# Shaping a minibinder against recombination endonuclease VII

The target is recombination endonuclease VII from Actinomycetes, possibly just one domain of it. The binding site consists mostly of loops, with parts of a helix and strands, and is rich in arginines and aromatic residues.

Target sequence: MTTLTDIPTGLARRFYDPTGTRYRFPTYPYRSAPAGLATRRQLRAAGLRPAGHDPVAQILWRRGKRVAYLYRIDLAAPKRVATPAQREAIAKALRARRICRVCGLVQTYYIPRRYGCCLDCHGGH

Starting binder, a helical protein of 94 residues: GPSEEEEDDRQQLRDFMAVMEENPEEFARMLRAAGVTREQMMQLIELFIRDPESPEFERLRARLGVSDADFDAILRALYRLAHERAEREARRSQ

Predicted complex (target, then binder):
């Protein structure tokens, strides 16, 4: 893990450390990571997940205040598909979010957390 | 006077300019592929170094017609060569 106290002052060498000699982990500046590596967000956008593999590098920017970890794309796996049991559990949970605690009716929308009750109970007096 | 962060940014820009001057054929090829002049690319790089997530950078990049892939290729070359240059300078000072 890189800390702000380890960040060298000055120049063009800031955050460019592909061997990891300076930061003790391979490090790249924003948008300069090599091909074959991706952030978790980039993997997710491609329908992939890290699949339990550790990151192999990092991106640092904004004077070291921002970090993103880089994963090997060739070790990533497709997103898992929910099982029928998992889909049923999710559906049950989502239905519960549509039940008004005041009137007990199941609405076609999620109960607004701000009101704690359905729109009819909130605005219908 | 300027803050330490502003002086670091100016030094980074100077190092990138030196790298381009030291490698004129490589960067001429990349600039032609990106469809911009050296001056236009340095404008983009200056905005990027100051704030890589700025709307101003993205608007200028789009206006100049520079793809993310072309900008990233030039940026990667600049960082690599500037790093190698700084390593050589450090060895000579020892």
């Amino acid at each position: 893990m890189t800390t702000l106290t380890d960040i060298p002052t000055g120049l063009a060498r800031r955050f460019y450390d592909p061997t990891g000699t300076r930061y003790r982990f391979p490090t790249y500046p924003y948008r300069s990571a090599p091909a074959g590596l991706a952030t978790r967000r980039q993997l997710r956008a491609a329908g992939l997940r890290p699949a339990g593999h550790d990151p192999v590098a990092q991106i640092l920017w904004r004077r070291g205040k921002r970090v993103a970890y880089l994963y090997r794309i060739d070790l990533a796996a497709p997103k898992r598909v929910a099982t029928p049991a998992q889909r049923e559990a999710i559906a049950k949970a989502l239905r519960a979010r549509r039940i008004c605690r005041v009137c007990g009716l199941v609405q076609t929308y999620y109960i607004p957390r701000r009101y704690g009750c359905c729109l009819d109970c909130h605005g219908g007096h | 006077g300027p803050s330490e962060e502003e002086e670091d940014d100016r030094q980074q820009l100077r190092d990138f300019m030196a790298v381009m001057e030291e490698n004129p054929e490589e960067f001429a090829r990349m600039l032609r592929a990106a469809g911009v002049t050296r001056e236009q690319m340095m404008q983009l790089i200056e905005l990027f170094i100051r704030d890589p997530e700025s709307p101003e950078f993205e608007r200028l990049r789009a206006r100049l017609g520079v793809s993310d892939a072309d900008f990233d290729a030039i940026l990667r070359a600049l960082y690599r060569l500037a790093h190698e240059r700084a390593e050589r300078e450090a060895r000579r000072s020892q």

All structures and outcomes here come from computation, and no affinity is measured. Each step changes the parent sequence, meaning the best design so far, and is compared with it. Residues belong to the binder unless labelled as the target's.

## Step 1

Q: What does P52E do in a binder loop?

A: The modelled interface improves, and E52 is carried forward. Proline touches only target Y30, whereas glutamate also reaches target W61 and hydrogen-bonds to the backbone of target R62. The binder shifts, gaining contacts through D51 and E53 while losing some through D8, Q12 and A86. A longer, acidic side chain plausibly suits this aromatic, positively charged patch.

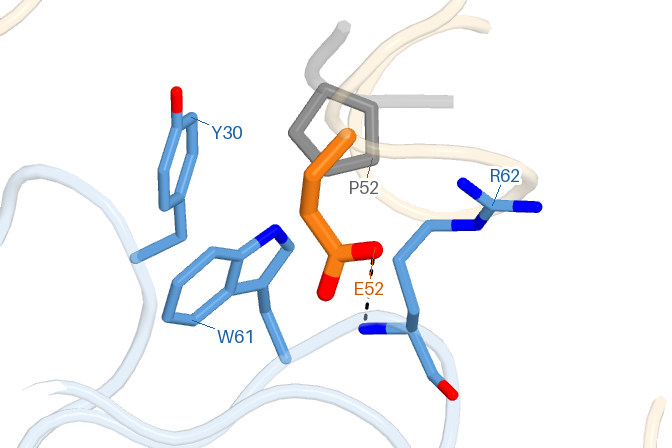
P52E with target Y30, W61 and R62; close-ups show old side chains in gray, new ones in orange and target residues in blue. These views use one predicted model apiece and draw its polar contacts as dashes; the text goes by what most predictions agree on, which may be fewer bonds.

## Step 2

Q: How do D9N and Q12L fare together in helix 1?

A: The pair outperforms in silico and joins the parent sequence. Position 9 trades a salt bridge with target R63 for a hydrogen bond to target R14. Where Q12 only grazed the target, leucine rests against that same arginine, whose long stem can accommodate nonpolar neighbours. The binder shifts again, bringing H83 onto target P18 but losing the D51 and E52 bonds to target R62. Neither change can be credited alone.

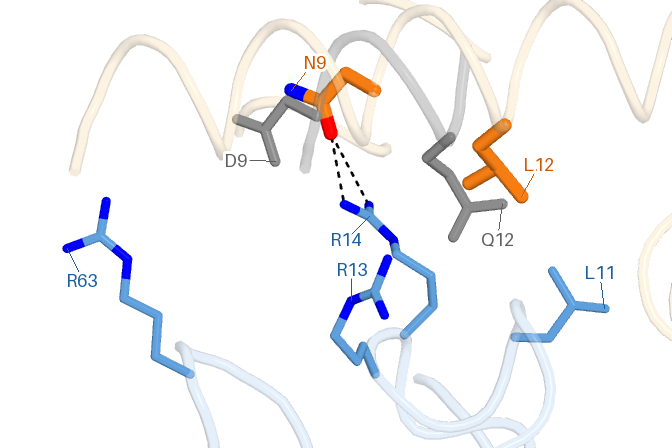
Q12L and D9N with target L11, R13, R14 and R63.

## Step 3

Q: What follows from D68M and A82L in helix 5?

A: They are predicted to destabilize the complex greatly, leaving no reliable binding arrangement. Methionine cannot reproduce D68's salt bridge with target R31, and leucine adds bulk where A82 skims target L11. Either could be responsible.

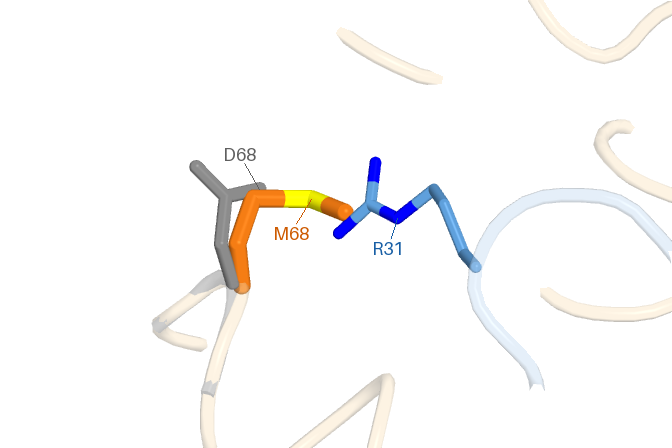
D68M overlaid on the parent's pose, with target R31.

## Step 4

Q: Does D8E in helix 1 make a difference?

A: Predicted affinity is essentially unchanged, so D8 stays. Both acids form a salt bridge with target R13, and E8 adds a backbone hydrogen bond to target R14. The site seems to tolerate either length.

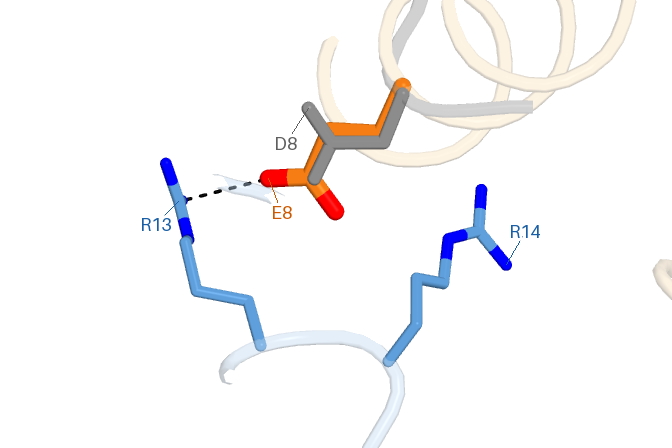
D8E with target R13 and R14.

## Step 5

Q: What happens with E5Y in helix 1 and Y79V in helix 5?

A: The modelled interface deteriorates sharply, and the binder cannot be placed with confidence. E5 pairs with target R63, while Y79 lies against target L11, Y16, P29 and S32. Valine is probably too small to cover that surface, though the lost charge may also matter.

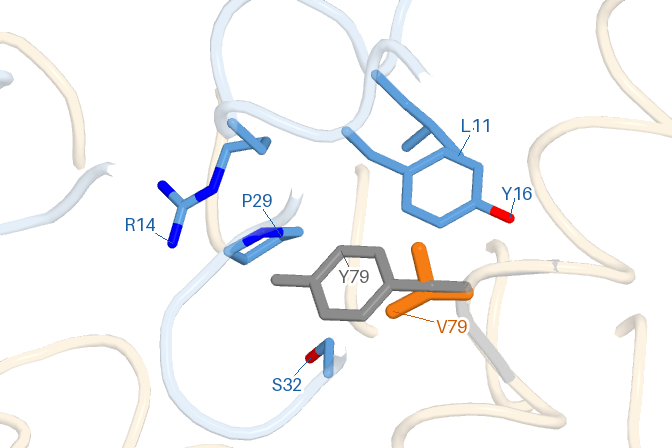
Y79V overlaid on the parent's pose, with target L11, R14, Y16, P29 and S32.

## Step 6

Q: How does the binder respond to D8K with F71A in helix 5?

A: It underperforms badly in silico, with no dependable docking. Lysine puts a positive charge where D8 pairs with target R13. F71 scarcely meets target R31, but removing its ring might weaken the binder's own core. The two effects cannot be separated.

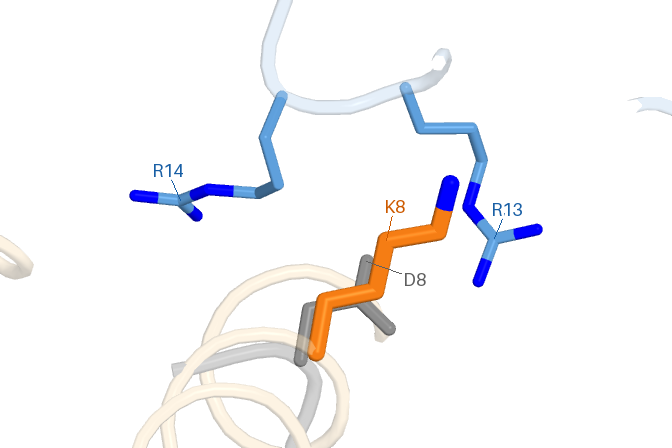
D8K overlaid on the parent's pose, with target R13 and R14.

## Step 7

Q: What is the effect of D72N in helix 5?

A: It is expected to enhance affinity, and N72 is kept. A hydrogen bond replaces the salt bridge to target R31, and packing is preserved. F71 now settles against that arginine too, although the positive R61 also comes close. With E58 and D68 already nearby, a neutral amide may fit better than another acid.

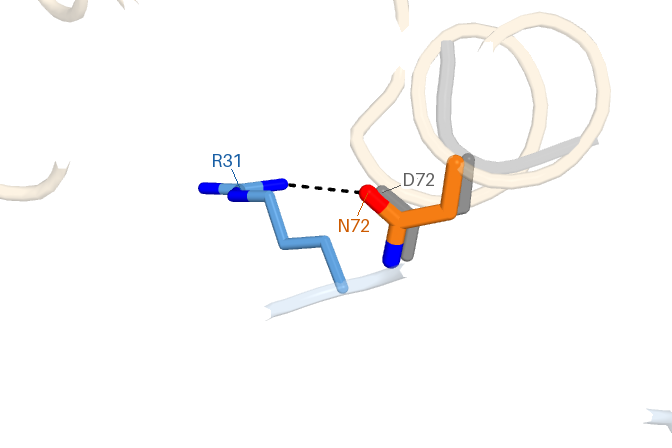
D72N with target R31.

## Step 8

Q: Where do L12W and N72D take the design?

A: The pair is expected to reduce affinity substantially. Tryptophan touches target L11 as well as R14, and D72 restores its salt bridge with target R31, while R76 loses contact with target A33. Undoing step 7 probably contributes, so tryptophan's share is unclear.

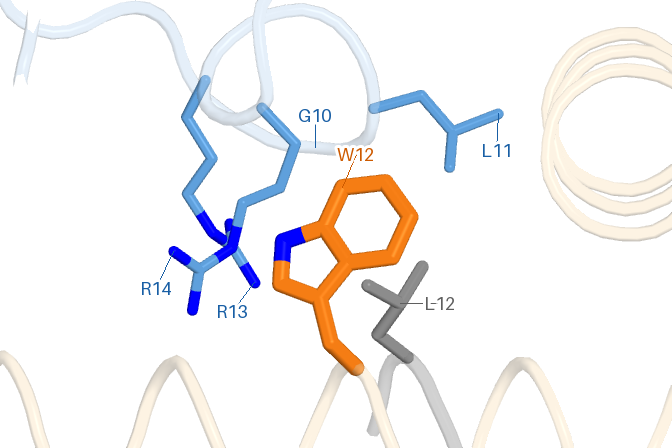
L12W with target G10, L11, R13 and R14.

## Step 9

Q: What about L75E in helix 5?

A: This single change is predicted to destabilize the complex severely, and no trustworthy arrangement emerges. L75 only brushes target Y30, R31 and S32, so its contacts explain little. Glutamate may bury a charge in a sheltered spot or disturb the binder's fold.

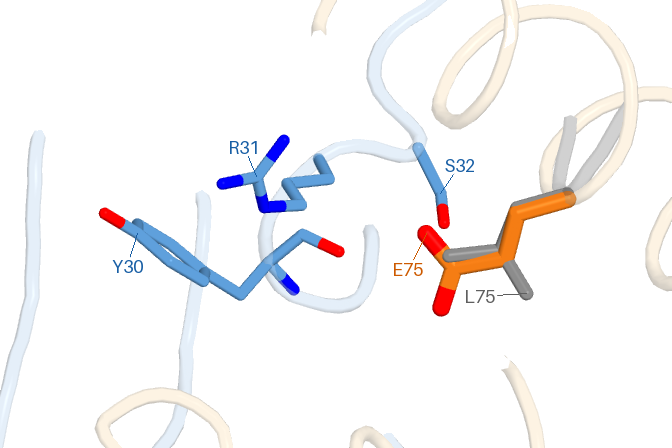
L75E overlaid on the parent's pose, with target Y30, R31 and S32.

## Step 10

Q: How do the loop changes E52T and E53I perform?

A: They underperform by a wide margin in silico, leaving the binder's placement uncertain. E52 lies against target Y30 and W61, and E53 forms salt bridges with target R62 and R66. Two shorter, branched, uncharged side chains probably lack the reach and charge for this patch.

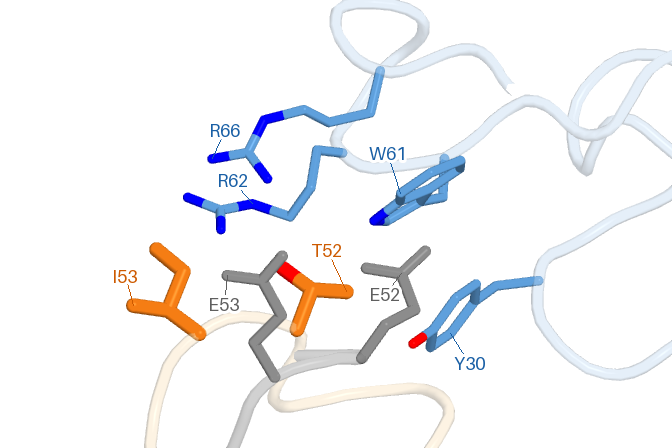
E53I and E52T overlaid on the parent's pose, with target Y30, W61, R62 and R66.

## Step 11

Q: What comes of E52W with E87A in helix 5?

A: The modelled interface deteriorates markedly. Tryptophan keeps target Y30 and W61 and adds R62, but neighbouring E53 loses its packing against target R62 and its salt bridge with target R66. A87 just grazes target P8, where E87 had no lasting contact. Extra bulk may displace the loop, though neither change is isolated.

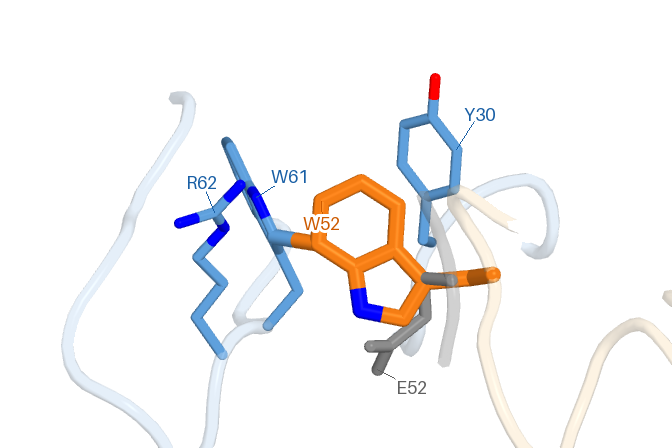
E52W with target Y30, W61 and R62.

## Step 12

Q: And E52K with E87T?

A: A large reduction in affinity is expected. T87 reaches target I7, but K52 loses target W61, the binder shifts, and E53 gives up the same contacts as in step 11. Repulsion between lysine and the target's arginines is one plausible cause.

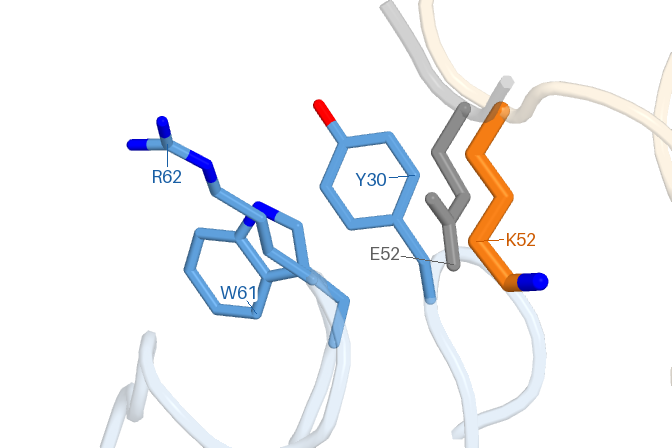
E52K with target Y30, W61 and R62.

## Step 13

Q: What does combining D8E and E52P do?

A: The variant strongly underperforms in silico. E8 keeps the salt bridge with target R13 but lacks the backbone bond to target R14 that D8 now makes. Proline loses target W61, and E53 parts from target R66. Since D8E was neutral on an earlier parent, proline is the likelier cause.

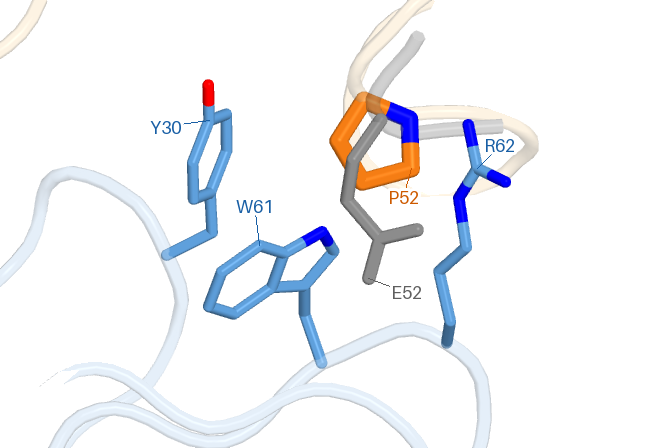
E52P with target Y30, W61 and R62.

## Step 14

Q: How do E53M and, in helix 5, H83Y compare with the parent sequence?

A: The modelled interface is about as good, and neither change is adopted. Methionine gives up both salt bridges but lies against target Y30 and R62. Tyrosine keeps histidine's contacts with target Y16 and P18 and adds I7 and L11. New packing may offset the lost charge, or both changes may be neutral.

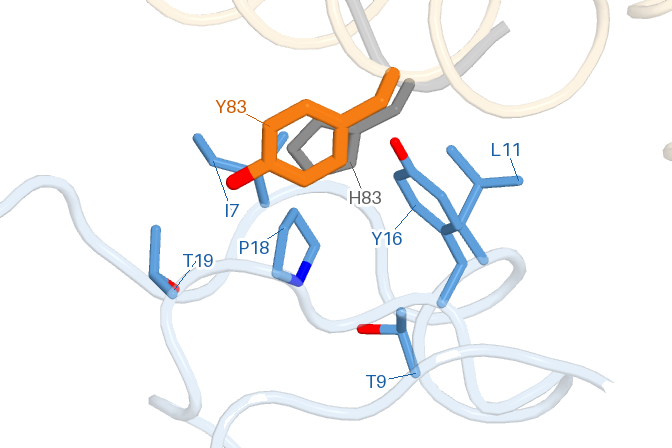
H83Y with target I7, T9, L11, Y16, P18 and T19.

## Step 15

Q: What does E52Q do by itself?

A: It is expected to reduce affinity. Glutamine retains target Y30 but loses W61, and E53 again loses its salt bridge with target R66. Because glutamine is nearly the same shape as glutamate, the negative charge itself appears to help position this loop.

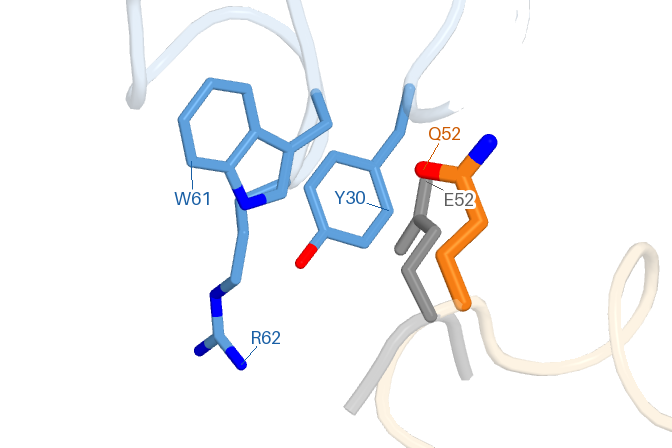
E52Q with target Y30, W61 and R62.

## Step 16

Q: What results from E26L in helix 2 and E87Q?

A: The pair is predicted to stabilize the complex, and both are kept. Position 26 has no lasting target contact before or after. Q87, unlike E87, packs against target D6 and I7, hydrogen-bonding to D6 and the backbone of I7, while R91 gains contacts with target L4 and I7. An amide plausibly avoids repelling the target's aspartate, although an indirect contribution from L26 remains possible.

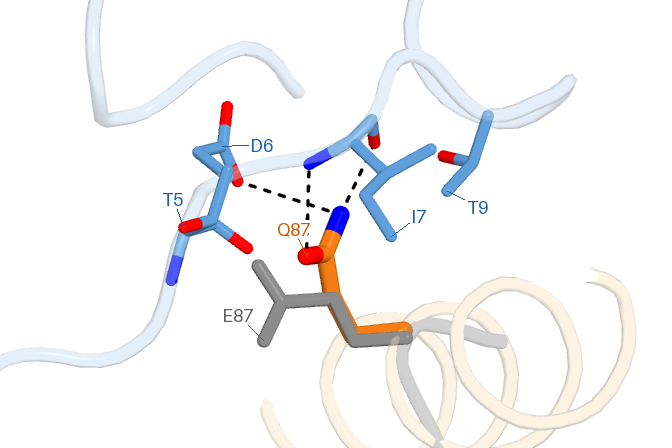
E87Q with target T5, D6, I7 and T9.

## The resulting design

The best design overall carries D9N, Q12L, E26L, P52E, D72N and E87Q. It far outperforms the starting binder in silico, and its interface is modelled with confidence.

Final sequence: GPSEEEEDNRQLLRDFMAVMEENPELFARMLRAAGVTREQMMQLIELFIRDEESPEFERLRARLGVSDADFNAILRALYRLAHERAQREARRSQ

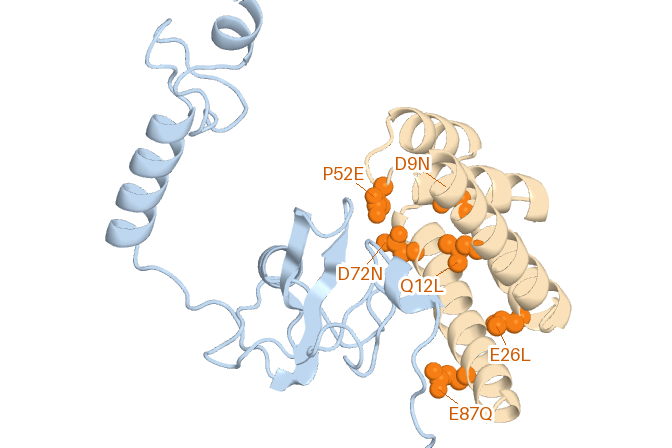
The final complex, with the target in pale blue, the binder in pale orange and side chains that differ from the start as orange spheres.

## What this target wants from a binder

The predictions favor surrounding target R31 with mixed chemistry: acids at 58 and 68, aromatic rings at 48, 57 and 71, and asparagine rather than aspartate at 72. Nearby, leucine at 75 is strongly preferred to glutamate.

Against target Y30 and W61, they favor glutamate at 52, which beats proline and glutamine in single changes. E53 pairs with target R62 and R66, though methionine is tolerated there alongside H83Y.

In helix 1, the favored design offers acids at 5 and 8 to target R63 and R13, and N9 and L12 to target R14. Helix 5 places rings at 79 and 83 against target Y16 and its neighbouring prolines, and an amide at 87 beside target D6 and I7.

The predictions argue against removing the charge at 52 or adding one at 75. Less certainly, since the evidence comes from paired changes, they also discourage lysine at 8, removing the acid at 68 and shrinking the rings at 71 or 79.